Biochemist: What are we starting from, and how does it sit?

Structural biologist: The target is an ImmA/IrrE family metallo-endopeptidase from Betaproteobacteria, possibly just one domain of it.

Biochemist: So the target sequence is: MISEQCGEFSEQYFLRGQRVAPVNQSDIEFYARRLCKLLQLNSKKHISVLEAIENLRAHHGIPLDLDPIEDEKWELYGIAEALCEPSTMTIVMPNTLYVRMAENDPEALFVLFHELGHIFLSHKPVLHFKRDTAAVQEEDSEWQADVFATAALQAIFPKGLPKQLNLF

And the starting nanobody is: EVQLVESGGGLVQPGGSLRLSCTASGMLDFIVKMGWYRQAPGNQRELAATIKHNGSANYADSVKGRFTISRDKNTVYLQMNSLKPEDTAVYYCHLLILNKDGTLTFYWGQGTQVTVSS

This is the structural model for those sequences.
Amino acid sequence: MISEQCGEFSEQYFLRGQRVAPVNQSDIEFYARRLCKLLQLNSKKHISVLEAIENLRAHHGIPLDLDPIEDEKWELYGIAEALCEPSTMTIVMPNTLYVRMAENDPEALFVLFHELGHIFLSHKPVLHFKRDTAAVQEEDSEWQADVFATAALQAIFPKGLPKQLNLF
Amino acid sequence: EVQLVESGGGLVQPGGSLRLSCTASGMLDFIVKMGWYRQAPGNQRELAATIKHNGSANYADSVKGRFTISRDKNTVYLQMNSLKPEDTAVYYCHLLILNKDGTLTFYWGQGTQVTVSS
């Protein structure tokens, strides 16, 4: 912590998402790798990632709900690539993206694991944050979900991700 | 402002039936799904049943075959048959909306008590 930095207010972290309980990067990566191991996604090339995730309910009692919406309706209402409601473990996405997830498209899978990050990191706004403290990166739900997705994709594609993905 | 109005709870003997209803009103952009969660004393709130915008339904294993969820426009119904004492809970209507600004918003009803007692 550098107390002598000039422009301290202009150098404060600005949340991309909701402010949540802090989690450091290594813990997030651990959780992501544990999920991928549970799904048996590490080196098995023939396993559909989407099928493994949809089987979480049957095999592990995890009531995850993936809810594709007609692309035309998504265009009227949706702005993001996908959306997550963690309290009900629901991920909503356009049907075109769902199809790409079924094809193990790395860009589509990144979106999927970003939303799964919100679910498995239990993202809810913390109702009693001390209002006089500045947020830090480890309290940003979007940063946490990006770290989660990056670690998951590294586990799924250990030989490397496509360069154009440019994960951040 | 979105409002959820629940009805249909009450006291029933084991083996009996109840029908819950929940009507959503207000500024409803796109209803992704509606449904029911339940919470027994001392337990966490859990899914009972949901119905999606495309008409497909999800049920908890504990209620499959006994509960039927259906939807007519902005009203969701839960037909609960062959009720057991373990179905005793507060049942909360749930609504998930995709808003025109690209956000998801969920709403809970006030809850309705269902008591199955001999």

Structural biologist: Yes, and it has no reliably predicted position on the target. All structures and binding effects here are computed, with no experimental measurements behind them. Numbering is sequential along each chain, not an antibody scheme. Mutations are always in the binder, and the parent is the best design so far.

Biochemist: The first trial makes L96H and L98Q in CDR3, where neither leucine has a known partner.

Structural biologist: Computed binding goes down. There is still no settled pose, so contacts cannot explain the cost of these polar replacements.

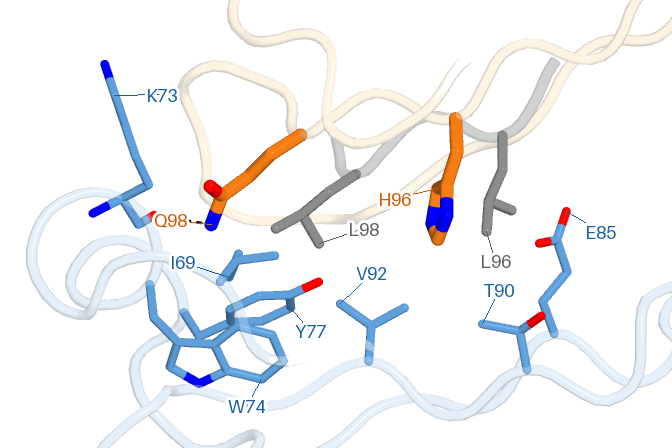
L96H and L98Q near target Y77, E85, T90 and V92, with old side chains gray, new ones orange and target residues blue. These views use one predicted model apiece and draw its polar contacts as dashes; some don't hold up in repeat predictions, and the text doesn't count them.

Biochemist: What about N54T in CDR2 with F106H in CDR3, again with no contacts to go on?

Structural biologist: The predicted effect is positive, and this becomes the parent. A pose emerges with H106 against target E85, while T54 has no consistent partner. Histidine plausibly suits an acidic neighbor better than phenylalanine, though either mutation could contribute.

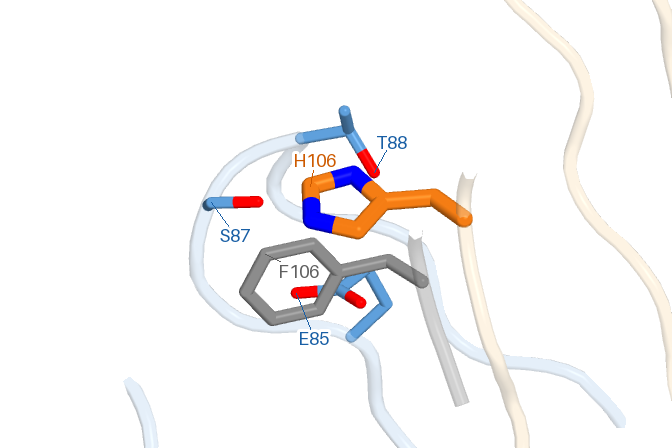
F106H with target E85, S87 and T88.

Biochemist: Next come L96Q and G102H. L96 rests on target E85 and T90, and G102 makes a backbone hydrogen bond to the backbone of target Y77.

Structural biologist: This is a much poorer predicted binder, with no dependable pose. Glutamine may spoil the leucine's packing, or the loop may need glycine's flexibility.

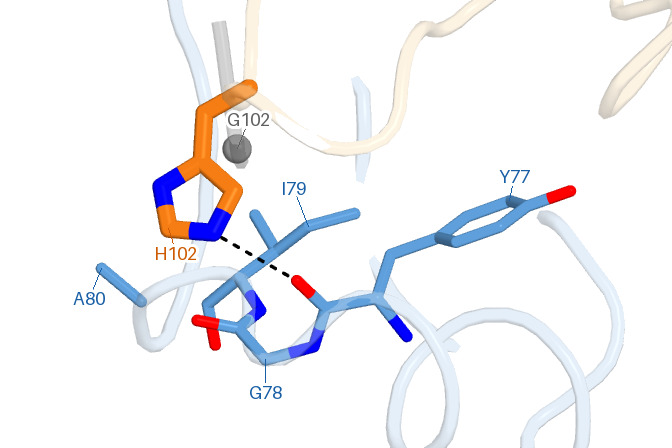
G102H with target Y77, G78, I79 and A80.

Biochemist: And D29G with K52L? D29 in CDR1 grazes target Y77. K52 in CDR2 forms salt bridges with target D65 and D67 and a hydrogen bond to the target's L66 backbone.

Structural biologist: The pair is predicted to be strongly deleterious, and the pose becomes uncertain. Leucine probably suits those aspartates poorly, and glycine may loosen CDR1.

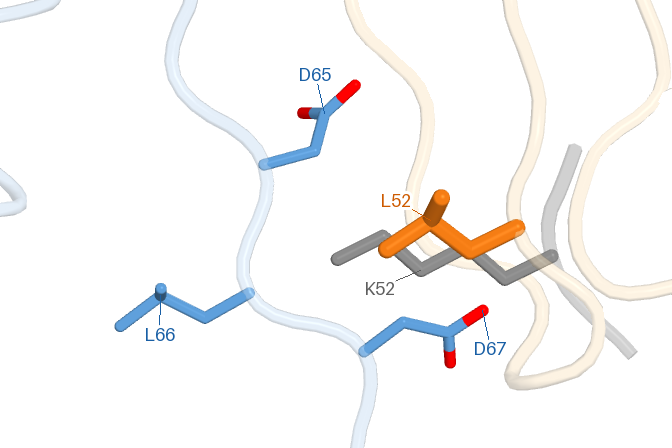
K52L with target D65, L66 and D67.

Biochemist: Now L96V and D101N. L96 still lies on target E85 and T90, and D101 brushes target Y77.

Structural biologist: Computed binding falls sharply, again without a clear pose. Valine may be too short. Histidine, glutamine and valine at 96 have all accompanied predicted losses, which suggests leucine fits best, although none comes alone.

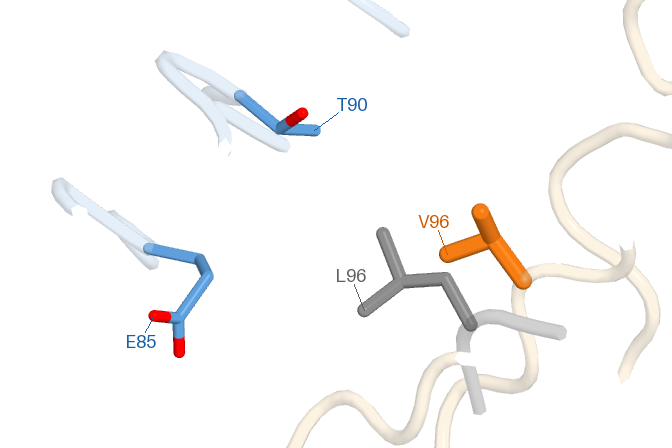
L96V with target E85 and T90.

Biochemist: What of H53N and L104F? H53 hydrogen-bonds to the backbone of target P68 and touches target I69. L104 sits on target L83, C84 and V92.

Structural biologist: That is a better predicted binder, and both carry forward. N53 hydrogen-bonds to target D67, and F104 keeps the leucine's partners while adding target E85. The broader ring probably covers these strand residues more fully. Nearby packing shifts too, and binder D29 gains a hydrogen bond to target Y77.

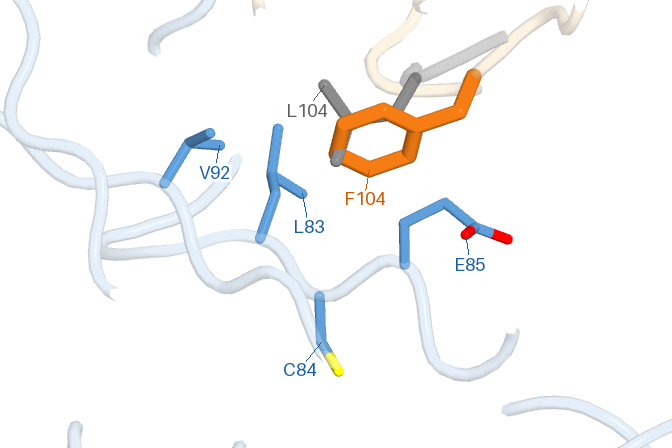
L104F with target L83, C84, E85 and V92.

Biochemist: Then K33R and L98T. K33 in CDR1 has a salt bridge to target D65 and a hydrogen bond to target T90. L98 leans on target Y77 and L83.

Structural biologist: They are predicted to be harmful. R33 adds a salt bridge to target D67, but T98 touches only target V92, and binder D29 and F30 lose contacts with target Y77. Lost packing around that tyrosine may outweigh the extra charge pairing.

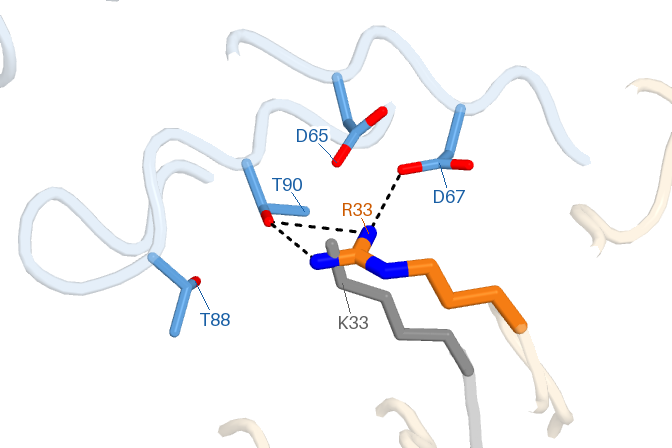
K33R with target D65, D67, T88 and T90.

Biochemist: How about K52S and N58F in CDR2? K52 retains its salt bridge to target D65 and its bond to the target's L66 backbone. N58 only skims target R57 and D65.

Structural biologist: Computed binding goes up a lot, giving a new parent. S52 hardly reaches target D67, but F58 spreads over target R57, G61, I62 and P63. Binder L47 now meets target P63, and the backbone of binder A57 hydrogen-bonds to target R57. The ring probably buries a nonpolar patch, though serine may also help. The salt bridge at 52 seems dispensable in this setting.

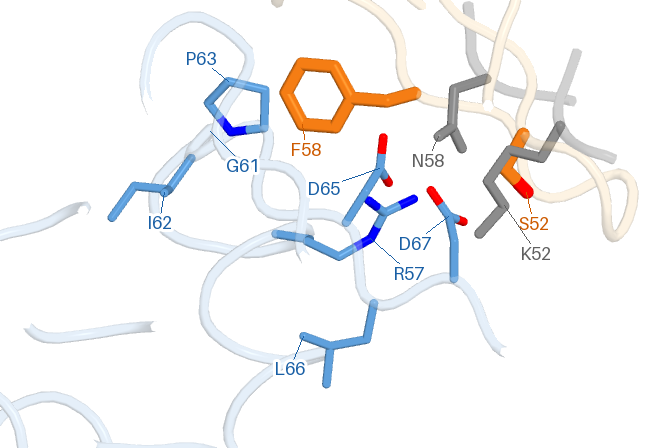
K52S and N58F with target R57, G61, I62, P63, D65 and D67.

Biochemist: Next are K100L and F104L. K100 lies against target Y77, and F104 covers target L83, C84, E85 and V92.

Structural biologist: The predicted effect is strongly negative. L100 still touches target Y77, but binder D29 and F30 let go of it, and L104 loses target C84 and V92. Thinner packing at both places is a likely cause.

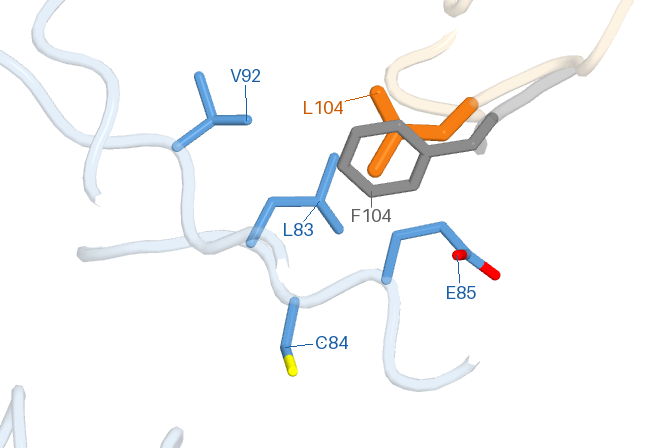
F104L with target L83, C84, E85 and V92.

Biochemist: What if F104L comes with N99R instead? N99 only grazes target Y77.

Structural biologist: Computed binding goes down, though less steeply. R99 is just as peripheral, while L104 again misses target C84 and binder D29 loses target Y77. The shared mutation points toward a preference for phenylalanine at 104.

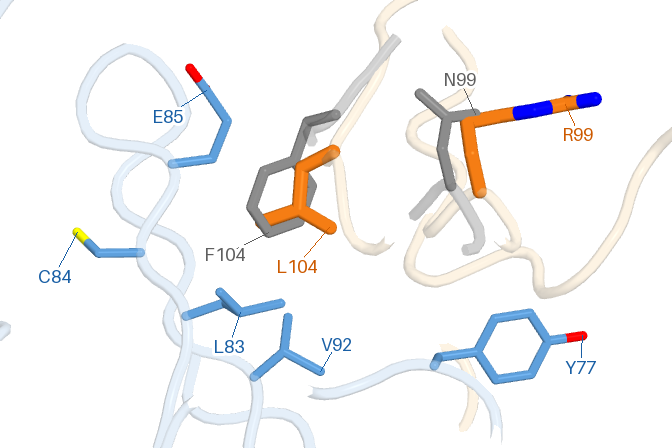
F104L and N99R with target Y77, L83, C84, E85 and V92.

Biochemist: And N99R with T105D, where T105 has no lasting contact?

Structural biologist: That is predicted to be neutral, so the parent stays. R99 brushes target Y77 and D105 finds no partner. This makes F104L the likelier cause of the previous drop. Binder D29 loses target Y77 here too, so that contact looks expendable.

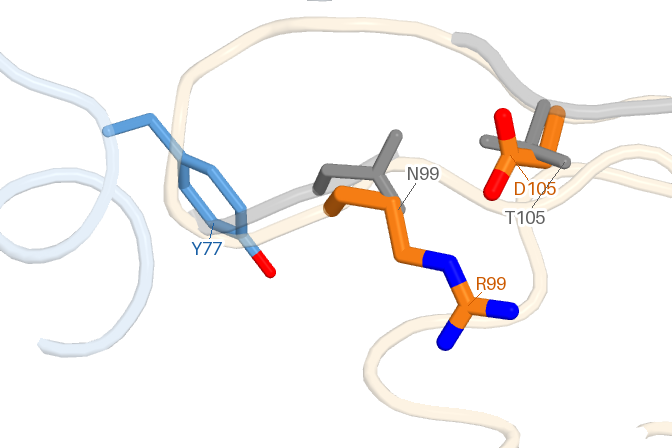
N99R and T105D with target Y77.

Biochemist: Now N99R joins A57T. Binder A57 uses its backbone to bond with target R57.

Structural biologist: The pair is predicted to be harmless, but brings no gain. T57 keeps the hydrogen bond, as one might expect when it needs no side chain, and R99 remains marginal.

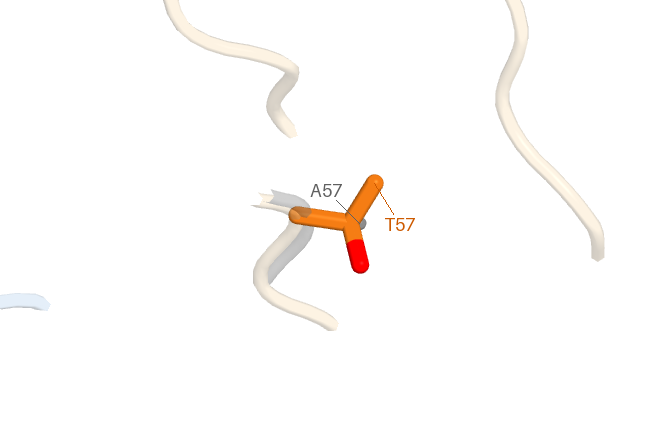
A57T, with no target residue close enough to be drawn.

Biochemist: What about F58V and H106F? F58 covers target R57 and G61 through P63, while H106 packs against and hydrogen-bonds to target E85.

Structural biologist: They are predicted to be very harmful, and no reliable pose remains. Valine has little of the ring's reach, and phenylalanine cannot donate that hydrogen bond, so two anchors may weaken together.

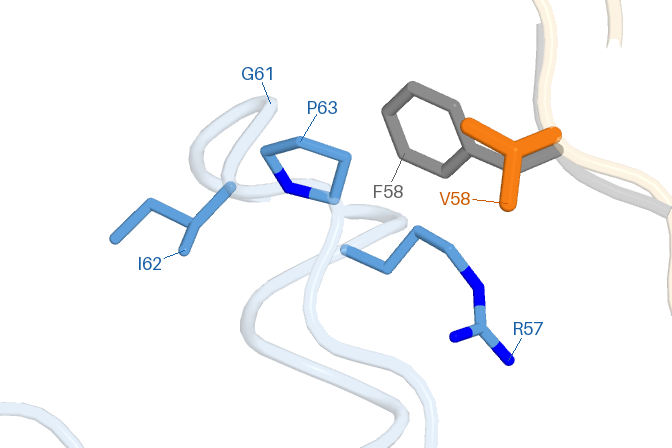
F58V with target R57, G61, I62 and P63.

Biochemist: Then S56I and F104Y. S56 in CDR2 hydrogen-bonds to target R57, and F104 sits on its strand patch.

Structural biologist: Computed binding drops steeply. I56 loses the hydrogen bond and scarcely touches the arginine. Y104 keeps the ring's partners and adds a bond to the backbone of target L83, but binder H106 packs less against target E85. Losing the serine hydroxyl may be costly, or the tyrosine may disturb its neighbors.

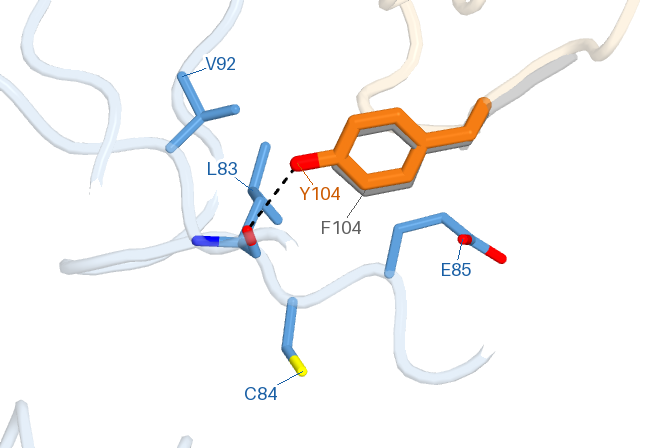
F104Y with target L83, C84, E85 and V92.

Biochemist: How do N53K and D101M fare? N53 now just brushes target D67 and P68, and D101 skims target I79.

Structural biologist: They make a poorer predicted binder. Neither new side chain holds a contact, while binder D29 loses target Y77 and binder F30 loses target K73. The effect may be indirect, through loop shape, but the contacts don't settle it.

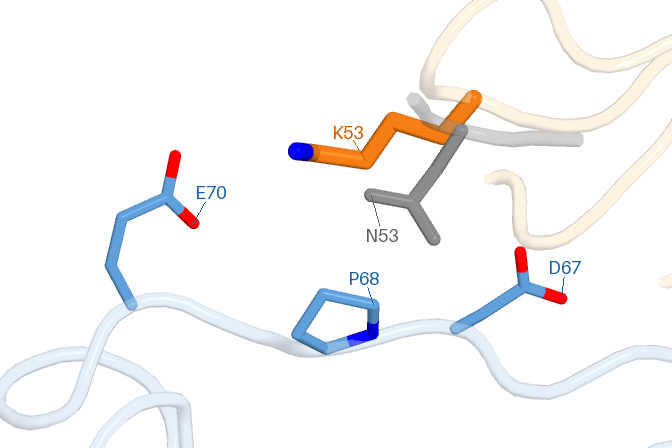
N53K with target D67, P68 and E70.

Biochemist: Next, F30L and F58I. F30 in CDR1 rests on target I69, K73 and Y77, and F58 on the patch around target P63.

Structural biologist: The predicted effect is negative. L30 loses target K73, though its backbone gains a bond to target Y77. I58 touches only target D65, and the supporting contacts from binder L47 and A57 disappear. These smaller side chains probably cannot replace flat rings.

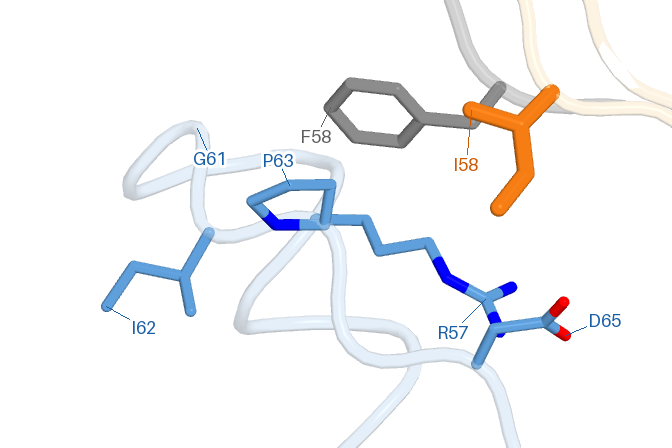
F58I with target R57, G61, I62, P63 and D65.

Biochemist: And V32L with N53M? V32 in CDR1 touches target D67 and V92, while N53 lightly meets target D67 and P68.

Structural biologist: That is predicted to be strongly deleterious. L32 keeps only target V92, and M53 grazes target P68 and I69. Larger side chains may fit poorly here, but such modest contact changes don't explain the size of the drop.

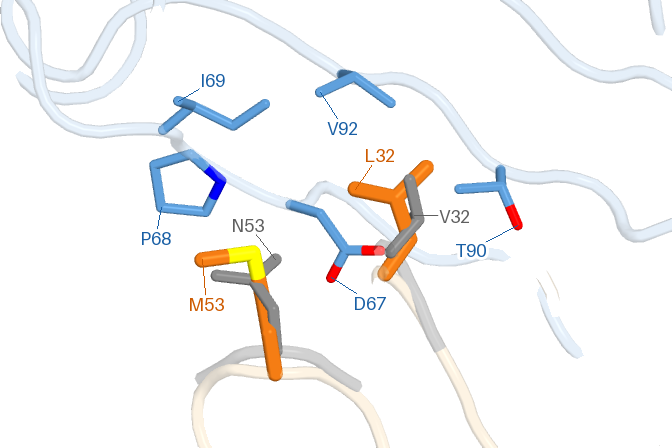
V32L and N53M with target D67, P68, I69 and V92.

Biochemist: What about S52M and F58L? S52 is at the edge of target D67, and F58 spans target R57, G61, I62 and P63.

Structural biologist: Computed binding goes down sharply. M52 lies on target D65 and D67 without offering a countercharge. L58 keeps only target P63, and binder L47 and A57 again lose their contacts. Valine, isoleucine and leucine at 58 all accompany predicted losses, consistent with a need for the ring, though each has a companion mutation.

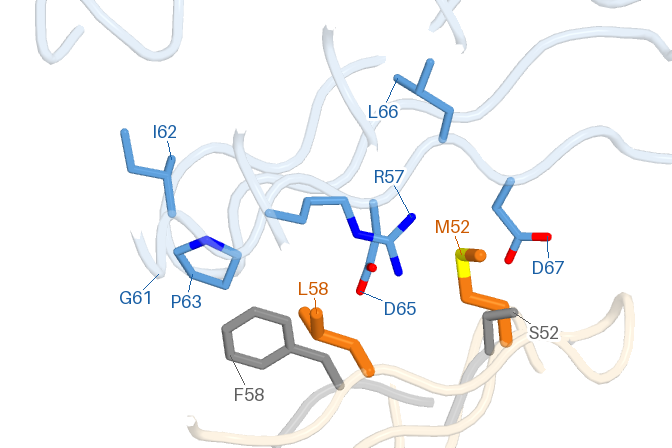
S52M and F58L with target R57, G61, I62, P63, D65 and D67.

Biochemist: Which design comes out best overall?

Structural biologist: The one carrying K52S, H53N, N54T, N58F, L104F and F106H. It is a far better predicted binder than the start, with a confidently modelled interface. Its sequence is: EVQLVESGGGLVQPGGSLRLSCTASGMLDFIVKMGWYRQAPGNQRELAATISNTGSAFYADSVKGRFTISRDKNTVYLQMNSLKPEDTAVYYCHLLILNKDGTFTHYWGQGTQVTVSS

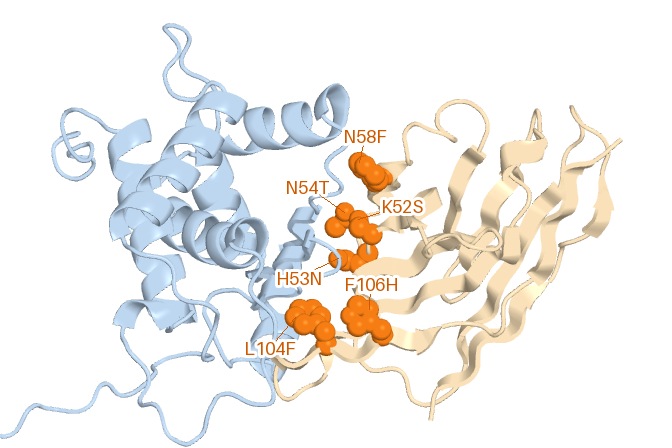
The final complex, with the target pale blue, the binder pale orange and side chains that differ from the start as orange spheres.

Biochemist: So what does this target want from a binder?

Structural biologist: The predictions favor phenylalanine at three binder positions: 58 on the target's R57 and G61 to P63 patch, 104 on target L83, C84, E85 and V92, and 30 against target I69, K73 and Y77. Binder L96 on target T90, L98 and K100 on target Y77, and a compact V32 fill in the packing.

They also favor polar partners nearby: binder H106 for target E85, K33 for target D65 and T90, and S56 for target R57. Binder positions 57, 99 and 105 appear tolerant of the changes tried.

Since mutations come in pairs, single-residue preferences remain inferences. With that caveat, the predictions argue against aliphatic replacements for the rings, polar or shorter residues at 96 and 98, large nonpolar residues at 52, and longer side chains at 32 and 53. An extra salt bridge or hydrogen bond does not ensure better predicted binding when packing is lost elsewhere.